User: The target is an AhpC/TSA family protein from Cohnella: MEYRKFMRGSVPEFPRGTRFPERLALRSGDEETELSWLQHTASGAVVFVMSAGCEACDLDAAVGFMEERPELDYLLLAEASEAEHELLAKELAPFPCRVERCEISAVAERTPIKIIPFMIVLDRDGFAVGSGLFNTTLDAAAHARSLGANGRAVEAGV

The starting minibinder has 92 residues: VAEAQVDIEHGIAVQLERDEQGRYEADFYRLPNSEIDLSREGAKRFFDRARELVDQQIERLERKGGGNEEAIEALREHRRRLLAEEEEYFSQ

Folding the sequences together gives this model.
Amino acid sequence: MEYRKFMRGSVPEFPRGTRFPERLALRSGDEETELSWLQHTASGAVVFVMSAGCEACDLDAAVGFMEERPELDYLLLAEASEAEHELLAKELAPFPCRVERCEISAVAERTPIKIIPFMIVLDRDGFAVGSGLFNTTLDAAAHARSLGANGRAVEAGV
Amino acid sequence: VAEAQVDIEHGIAVQLERDEQGRYEADFYRLPNSEIDLSREGAKRFFDRARELVDQQIERLERKGGGNEEAIEALREHRRRLLAEEEEYFSQ
């Protein structure tokens, strides 16, 4: 049974088994930002991609996840004004989270990330083990199911 | 860039995006690896949940105040299509 004409397709994934870019232009016309530290983490990392103007983007969902997994390193790529970025950085200061301003359209030039709020879960070597949209901490935890406590992927076969 | 409300359990997302002409478009997407229950019970749950997500998005835009009328109307049109598809599906 054909499912539906009104569905566009599927949300793109960040492909499992690929590395997050070592360098990425976060805003059009800017020099690339060094992100190679994501390839050398003790327990893995999560990249959040969000916007201050996004109604579906709930920072408390990301905060709740960071509280559940405090051993991970975090990067928040936020489309935000300079003032909004300063507030985000202050709010997230208790967490091991780097906050970088971005233009989502620029990020989408080199990644499949086109719909937000999005997250990418990386093993300790920077390879993607899960990704997807999230509005709650439970959504975020679902995407991180394949990342074991030692920063290594759980056996795929599930 | 689009923003979305997701329902991982049912494998769907509702998104809203501005096109090149500044008009708003609203669409449903499947999440990767989602499977759709083809039973009548599964179809009913899908249609109920999809409608709920569209209504949540409309409500969120209404709380933001003025300037969202085109986006809200696009979501209302999508909601009308969803209801028509549900009626057709269950009339068979």

Where does it sit?

Expert: The binder's first strand pairs with target Ile116 and runs past Leu133 and Asn135. Its third strand hydrogen-bonds to the target backbone at Arg8, Gly9 and Val11, while its helices cover target Phe6. All structures and binding changes here are computed, not measured.

User: What does binder Leu31 to Lys do?

Expert: It is predicted to destabilize the complex. This loop leucine rests against target Val11, a nonpolar neighbor that probably suits a charged side chain poorly. The lysine design has no reliable placement.

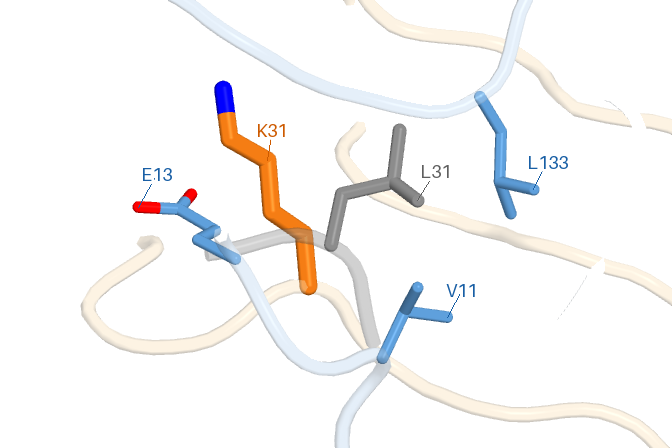
Leu31 to Lys, with the old side chain gray, the new one orange, and target Val11, Glu13 and Leu133 blue. Only one of the repeated predictions is pictured each time, with dashes for its possible hydrogen bonds; the text counts only contacts that most of the models share.

User: And Ala4 to Leu?

Expert: The predicted complex is less stable. In the first strand, alanine touches target Leu133 and hydrogen-bonds through its backbone to Ile116 and Asn135. Leucine may crowd that pairing, though its placement is uncertain.

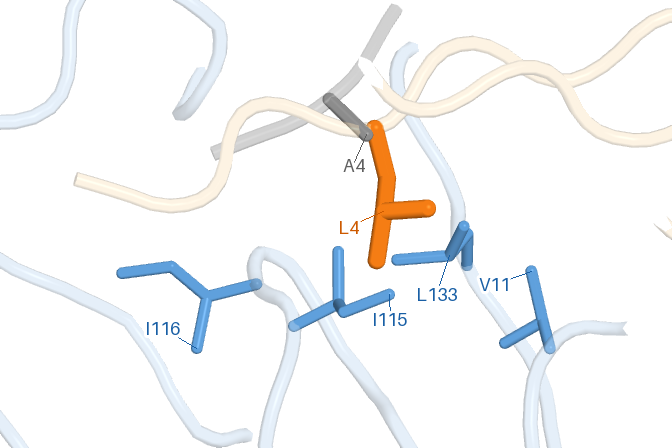
Ala4 to Leu, overlaid on the earlier pose, near target Ile115, Ile116 and Leu133.

User: What about Arg30 to Ala with Phe46 to Tyr?

Expert: Together they are predicted to destabilize the complex. Binder Arg30 pairs with target Gly9 and Val11 and touches Ser10, while the first helix's Phe46 meets target Tyr3, Phe6 and Met7. No dependable arrangement emerges, and neither substitution can be blamed alone.

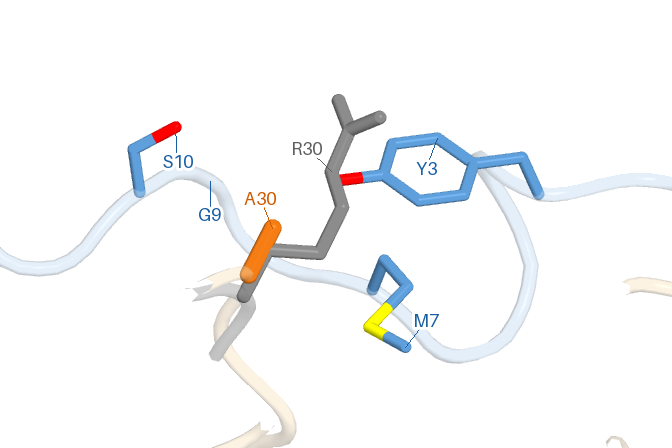
Arg30 to Ala beside target Tyr3, Met7, Gly9 and Ser10.

User: Val6 to Tyr?

Expert: Destabilization is predicted. This first-strand valine lies against target Leu133 and Phe134. A ring may be too bulky there, but the new contacts cannot be assigned with confidence.

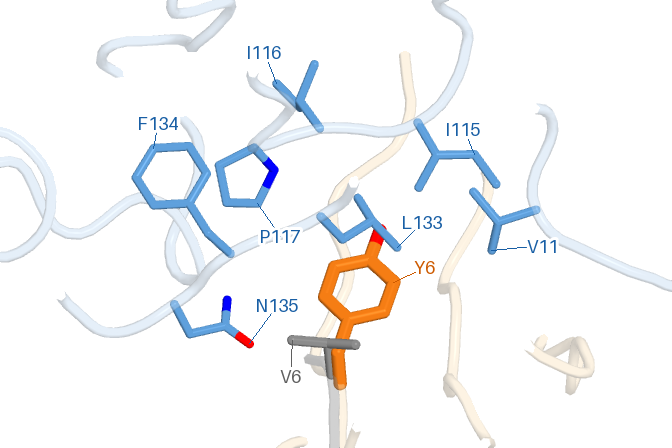
Val6 to Tyr, overlaid on the earlier pose, near target Leu133, Phe134 and Asn135.

User: Gln15 to Val?

Expert: This is predicted to stabilize the complex greatly. The second-strand glutamine only grazes target Ile115, whereas valine settles against it, and binder Tyr89 gains contact with target Met1. A compact, nonpolar, strand-favoring residue plausibly suits Ile115. This design becomes the parent, the base for further substitutions.

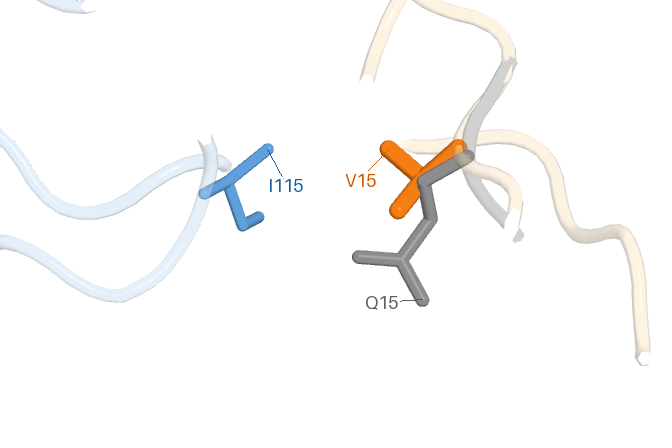
Gln15 to Val beside target Ile115.

User: How does Val15 to Leu compare?

Expert: It is expected to destabilize the complex. Leucine still touches target Ile115, but binder Glu3 loses its packing against target Glu55, and binder Glu25 its salt bridge to target Arg8. The longer side chain may shift the sheet. Valine stays.

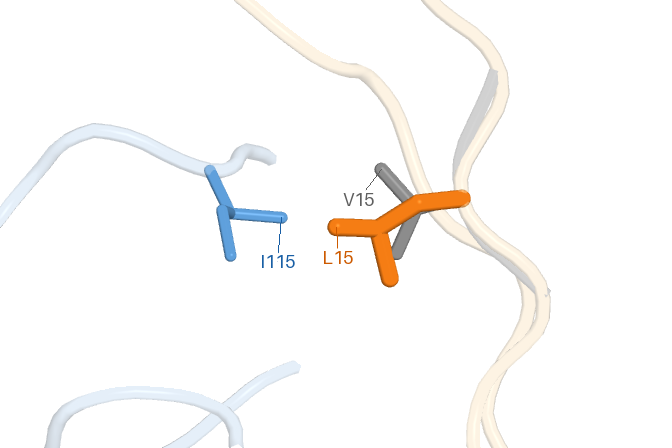
Val15 to Leu beside target Ile115.

User: Leu31 to Tyr?

Expert: Predicted stability is about unchanged. Tyrosine keeps the contact with target Val11 and also touches and hydrogen-bonds to Leu133 and His143. These additions bring no clear benefit, so the parent keeps leucine.

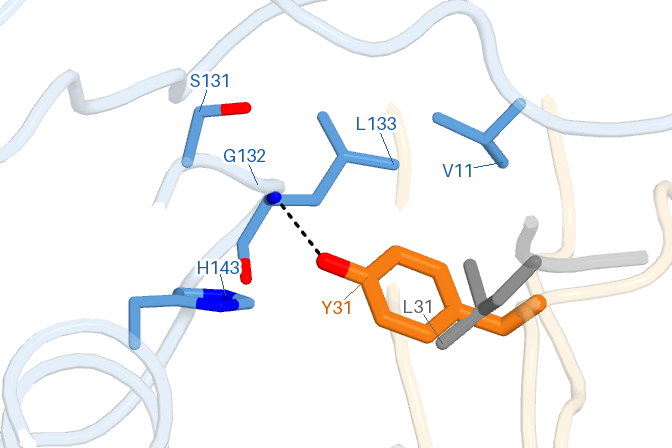
Leu31 to Tyr among target Val11, Leu133 and His143.

User: Phe28 to Ile with Tyr89 to Arg?

Expert: The pair is predicted to be roughly neutral and is not kept. In the third strand, isoleucine preserves the backbone bond to target Arg8 but loses Met7. In the second helix, arginine still touches target Met1 and trades Tyr3 for Glu2. Opposing effects could be hidden here.

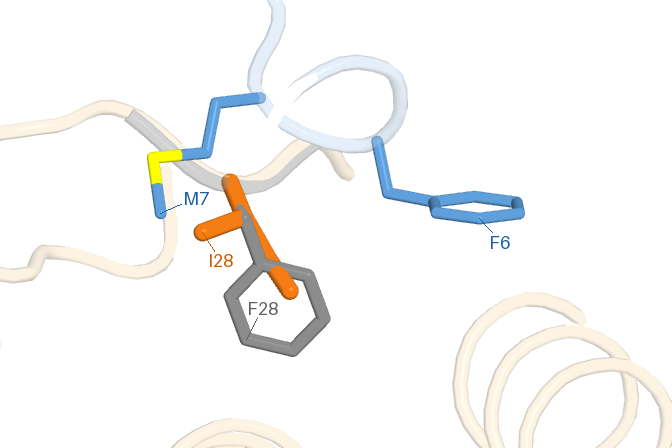
Phe28 to Ile beside target Phe6 and Met7.

User: Pro32 to Gln with Phe46 to Tyr?

Expert: The modelled complex is destabilized. Proline touches target Val11 and Glu13, but glutamine retains only Glu13. Tyrosine meets target Tyr3 and Met7, as phenylalanine does. Losing the nonpolar Val11 contact may matter, although both designs containing Tyr46 fare worse.

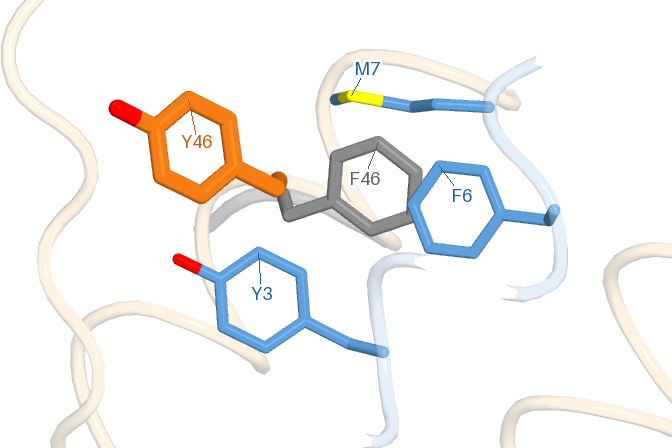
Phe46 to Tyr near target Tyr3, Phe6 and Met7.

User: Ala2 to Leu with Asp37 to Ala?

Expert: A large destabilization is predicted. Leucine keeps alanine's first-strand contacts with target Ile115 and Ile116, but binder loop position 37 loses its backbone hydrogen bond to target Tyr3. The salt bridge from binder Glu25 to target Arg8 also disappears. Strand crowding or a rearranged loop could be responsible.

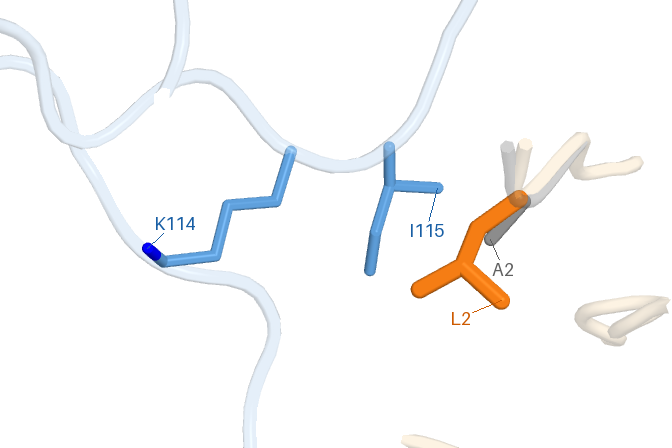
Ala2 to Leu beside target Lys114 and Ile115.

User: What happens with Phe28 to Leu?

Expert: It is predicted to stabilize the complex, giving a new parent. Leucine retains both the packing against target Met7 and the backbone bond to Arg8, while binder Tyr89 gains target Glu2 and Phe6. Its shape may let neighbors settle closer while still reaching Met7, which the isoleucine design misses.

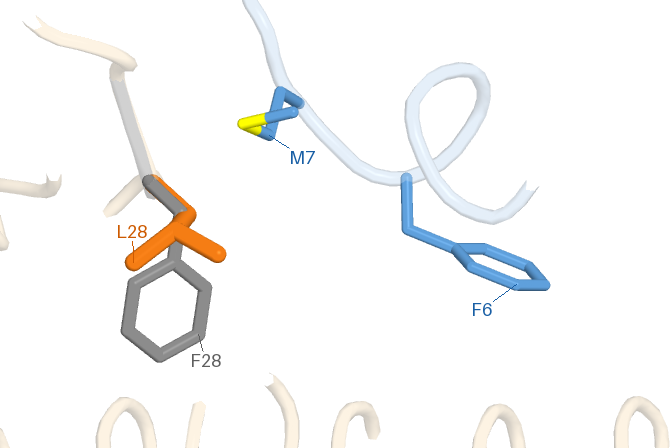
Phe28 to Leu beside target Phe6 and Met7.

User: Ala4 to Gln?

Expert: This is predicted to destabilize the complex sharply. Glutamine keeps alanine's contacts, reaches target Ile115 and Pro117, and adds hydrogen bonds to Pro117, Phe134 and Asn135. Those gains do not explain the result. Since leucine also fares poorly, the position probably needs a small residue.

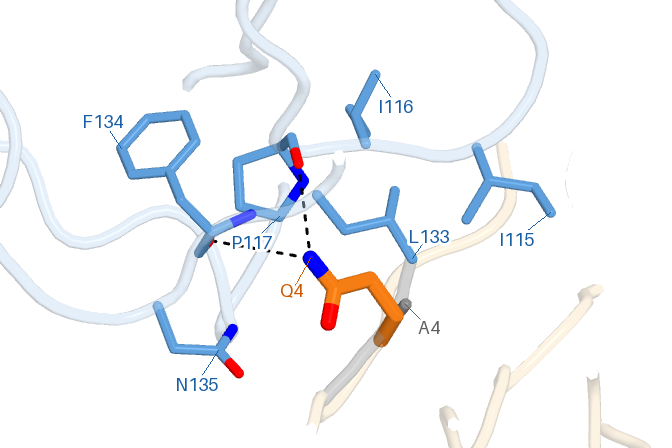
Ala4 to Gln among target Ile115, Pro117, Phe134 and Asn135.

User: Phe46 to Ile with Arg60 to Lys?

Expert: Stabilization is predicted, and both first-helix substitutions enter the parent. Where phenylalanine presses against target Tyr3 and Met7, isoleucine only brushes Phe6 and Met7. Lysine keeps arginine's positive charge beside target Glu55 but gives up Ala56. The thinner contacts leave the gain unexplained, and neither change earns sole credit.

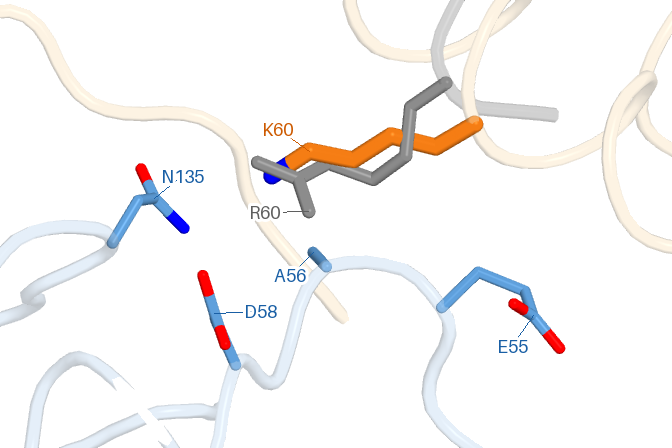
Arg60 to Lys near target Glu55, Ala56, Asp58 and Asn135.

User: Asn33 to Asp?

Expert: The computed stability hardly moves, so asparagine stays. It skims target Glu13, and aspartate puts a like charge nearby. Any repulsion may be softened by water around this loop.

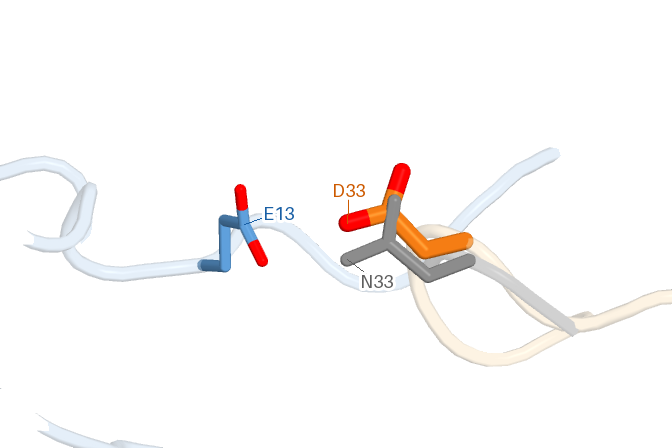
Asn33 to Asp beside target Glu13.

User: Glu85 to Tyr?

Expert: It is predicted neither to stabilize nor to destabilize the complex appreciably. From the second helix, tyrosine maintains contact with target Phe6, leans on Lys5 and hydrogen-bonds to its backbone. With no evident return on those contacts, the parent stands.

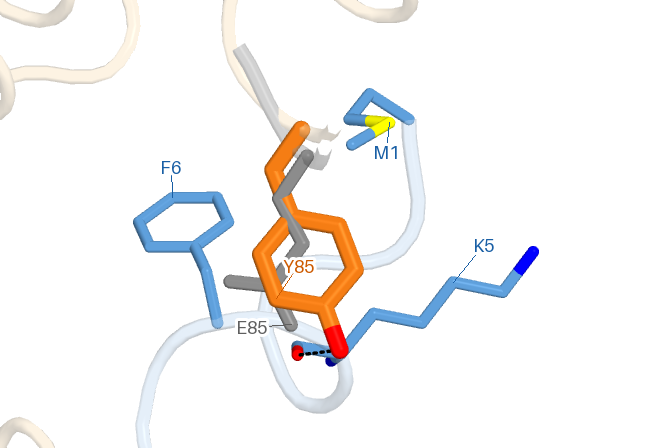
Glu85 to Tyr near target Met1, Lys5 and Phe6.

User: Val6 to Leu?

Expert: The prediction is a destabilized complex. Leucine extends the packing from target Leu133 to Phe134 and Asn135, but binder Ile8 loses target His143. As with tyrosine at position 6, extra bulk may displace the strand.

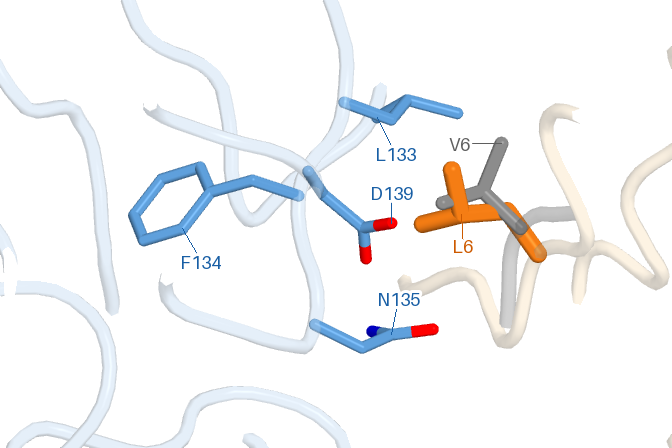
Val6 to Leu among target Leu133, Phe134, Asn135 and Asp139.

User: Ile8 to Val with Phe47 to Tyr?

Expert: These are predicted to destabilize the complex. The shorter loop residue keeps target Asp139 but loses His143. Tyrosine preserves the first helix's contact with target Phe6, while binder Tyr89 loses its own. Either the reduced reach or the added hydroxyl could be the cause.

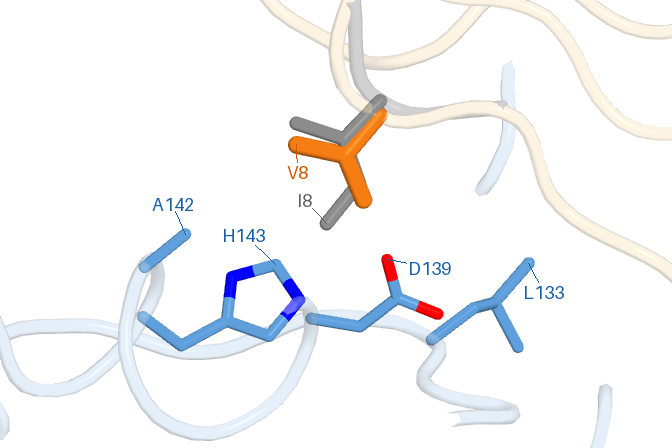
Ile8 to Val near target Leu133, Asp139, Ala142 and His143.

User: Which design is best overall?

Expert: The one combining Gln15 to Val, Phe28 to Leu, Phe46 to Ile and Arg60 to Lys. Its interface is confidently modelled, and its complex is predicted to be far more stable than the starting one: VAEAQVDIEHGIAVVLERDEQGRYEADLYRLPNSEIDLSREGAKRIFDRARELVDQQIEKLERKGGGNEEAIEALREHRRRLLAEEEEYFSQ

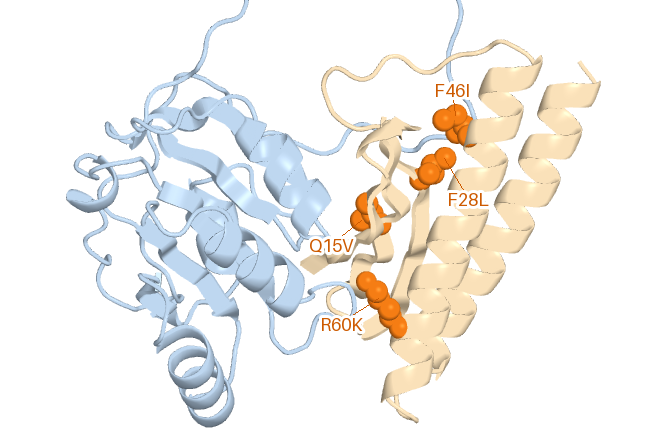
The final complex, with the target pale blue, the binder pale orange, and side chains that differ from the start as orange spheres.

User: What does this target want from a binder?

Expert: The predictions favor backbone pairing at both sites: binder Ala2 and Ala4 with target Ile116, and binder Leu28 and Arg30 with target Arg8, Gly9 and Val11.

Around that pairing, they favor nonpolar side chains of closely matched size. That means binder Ala4 and Val6 against target Leu133, Val15 against target Ile115, and Leu28 against target Phe6 and Met7. Binder position 31 accepts leucine or tyrosine beside target Val11. The best design also keeps binder Ile8 at target His143, Pro32 at target Val11 and Phe47 at target Phe6, with acidic residues facing target Arg8 and lysines near target Glu55, though their separate contributions are unresolved.

The predictions disfavor larger residues at binder positions 4 and 6, glutamine or leucine at 15, and lysine at 31. Extra contacts alone are a poor guide to predicted stability.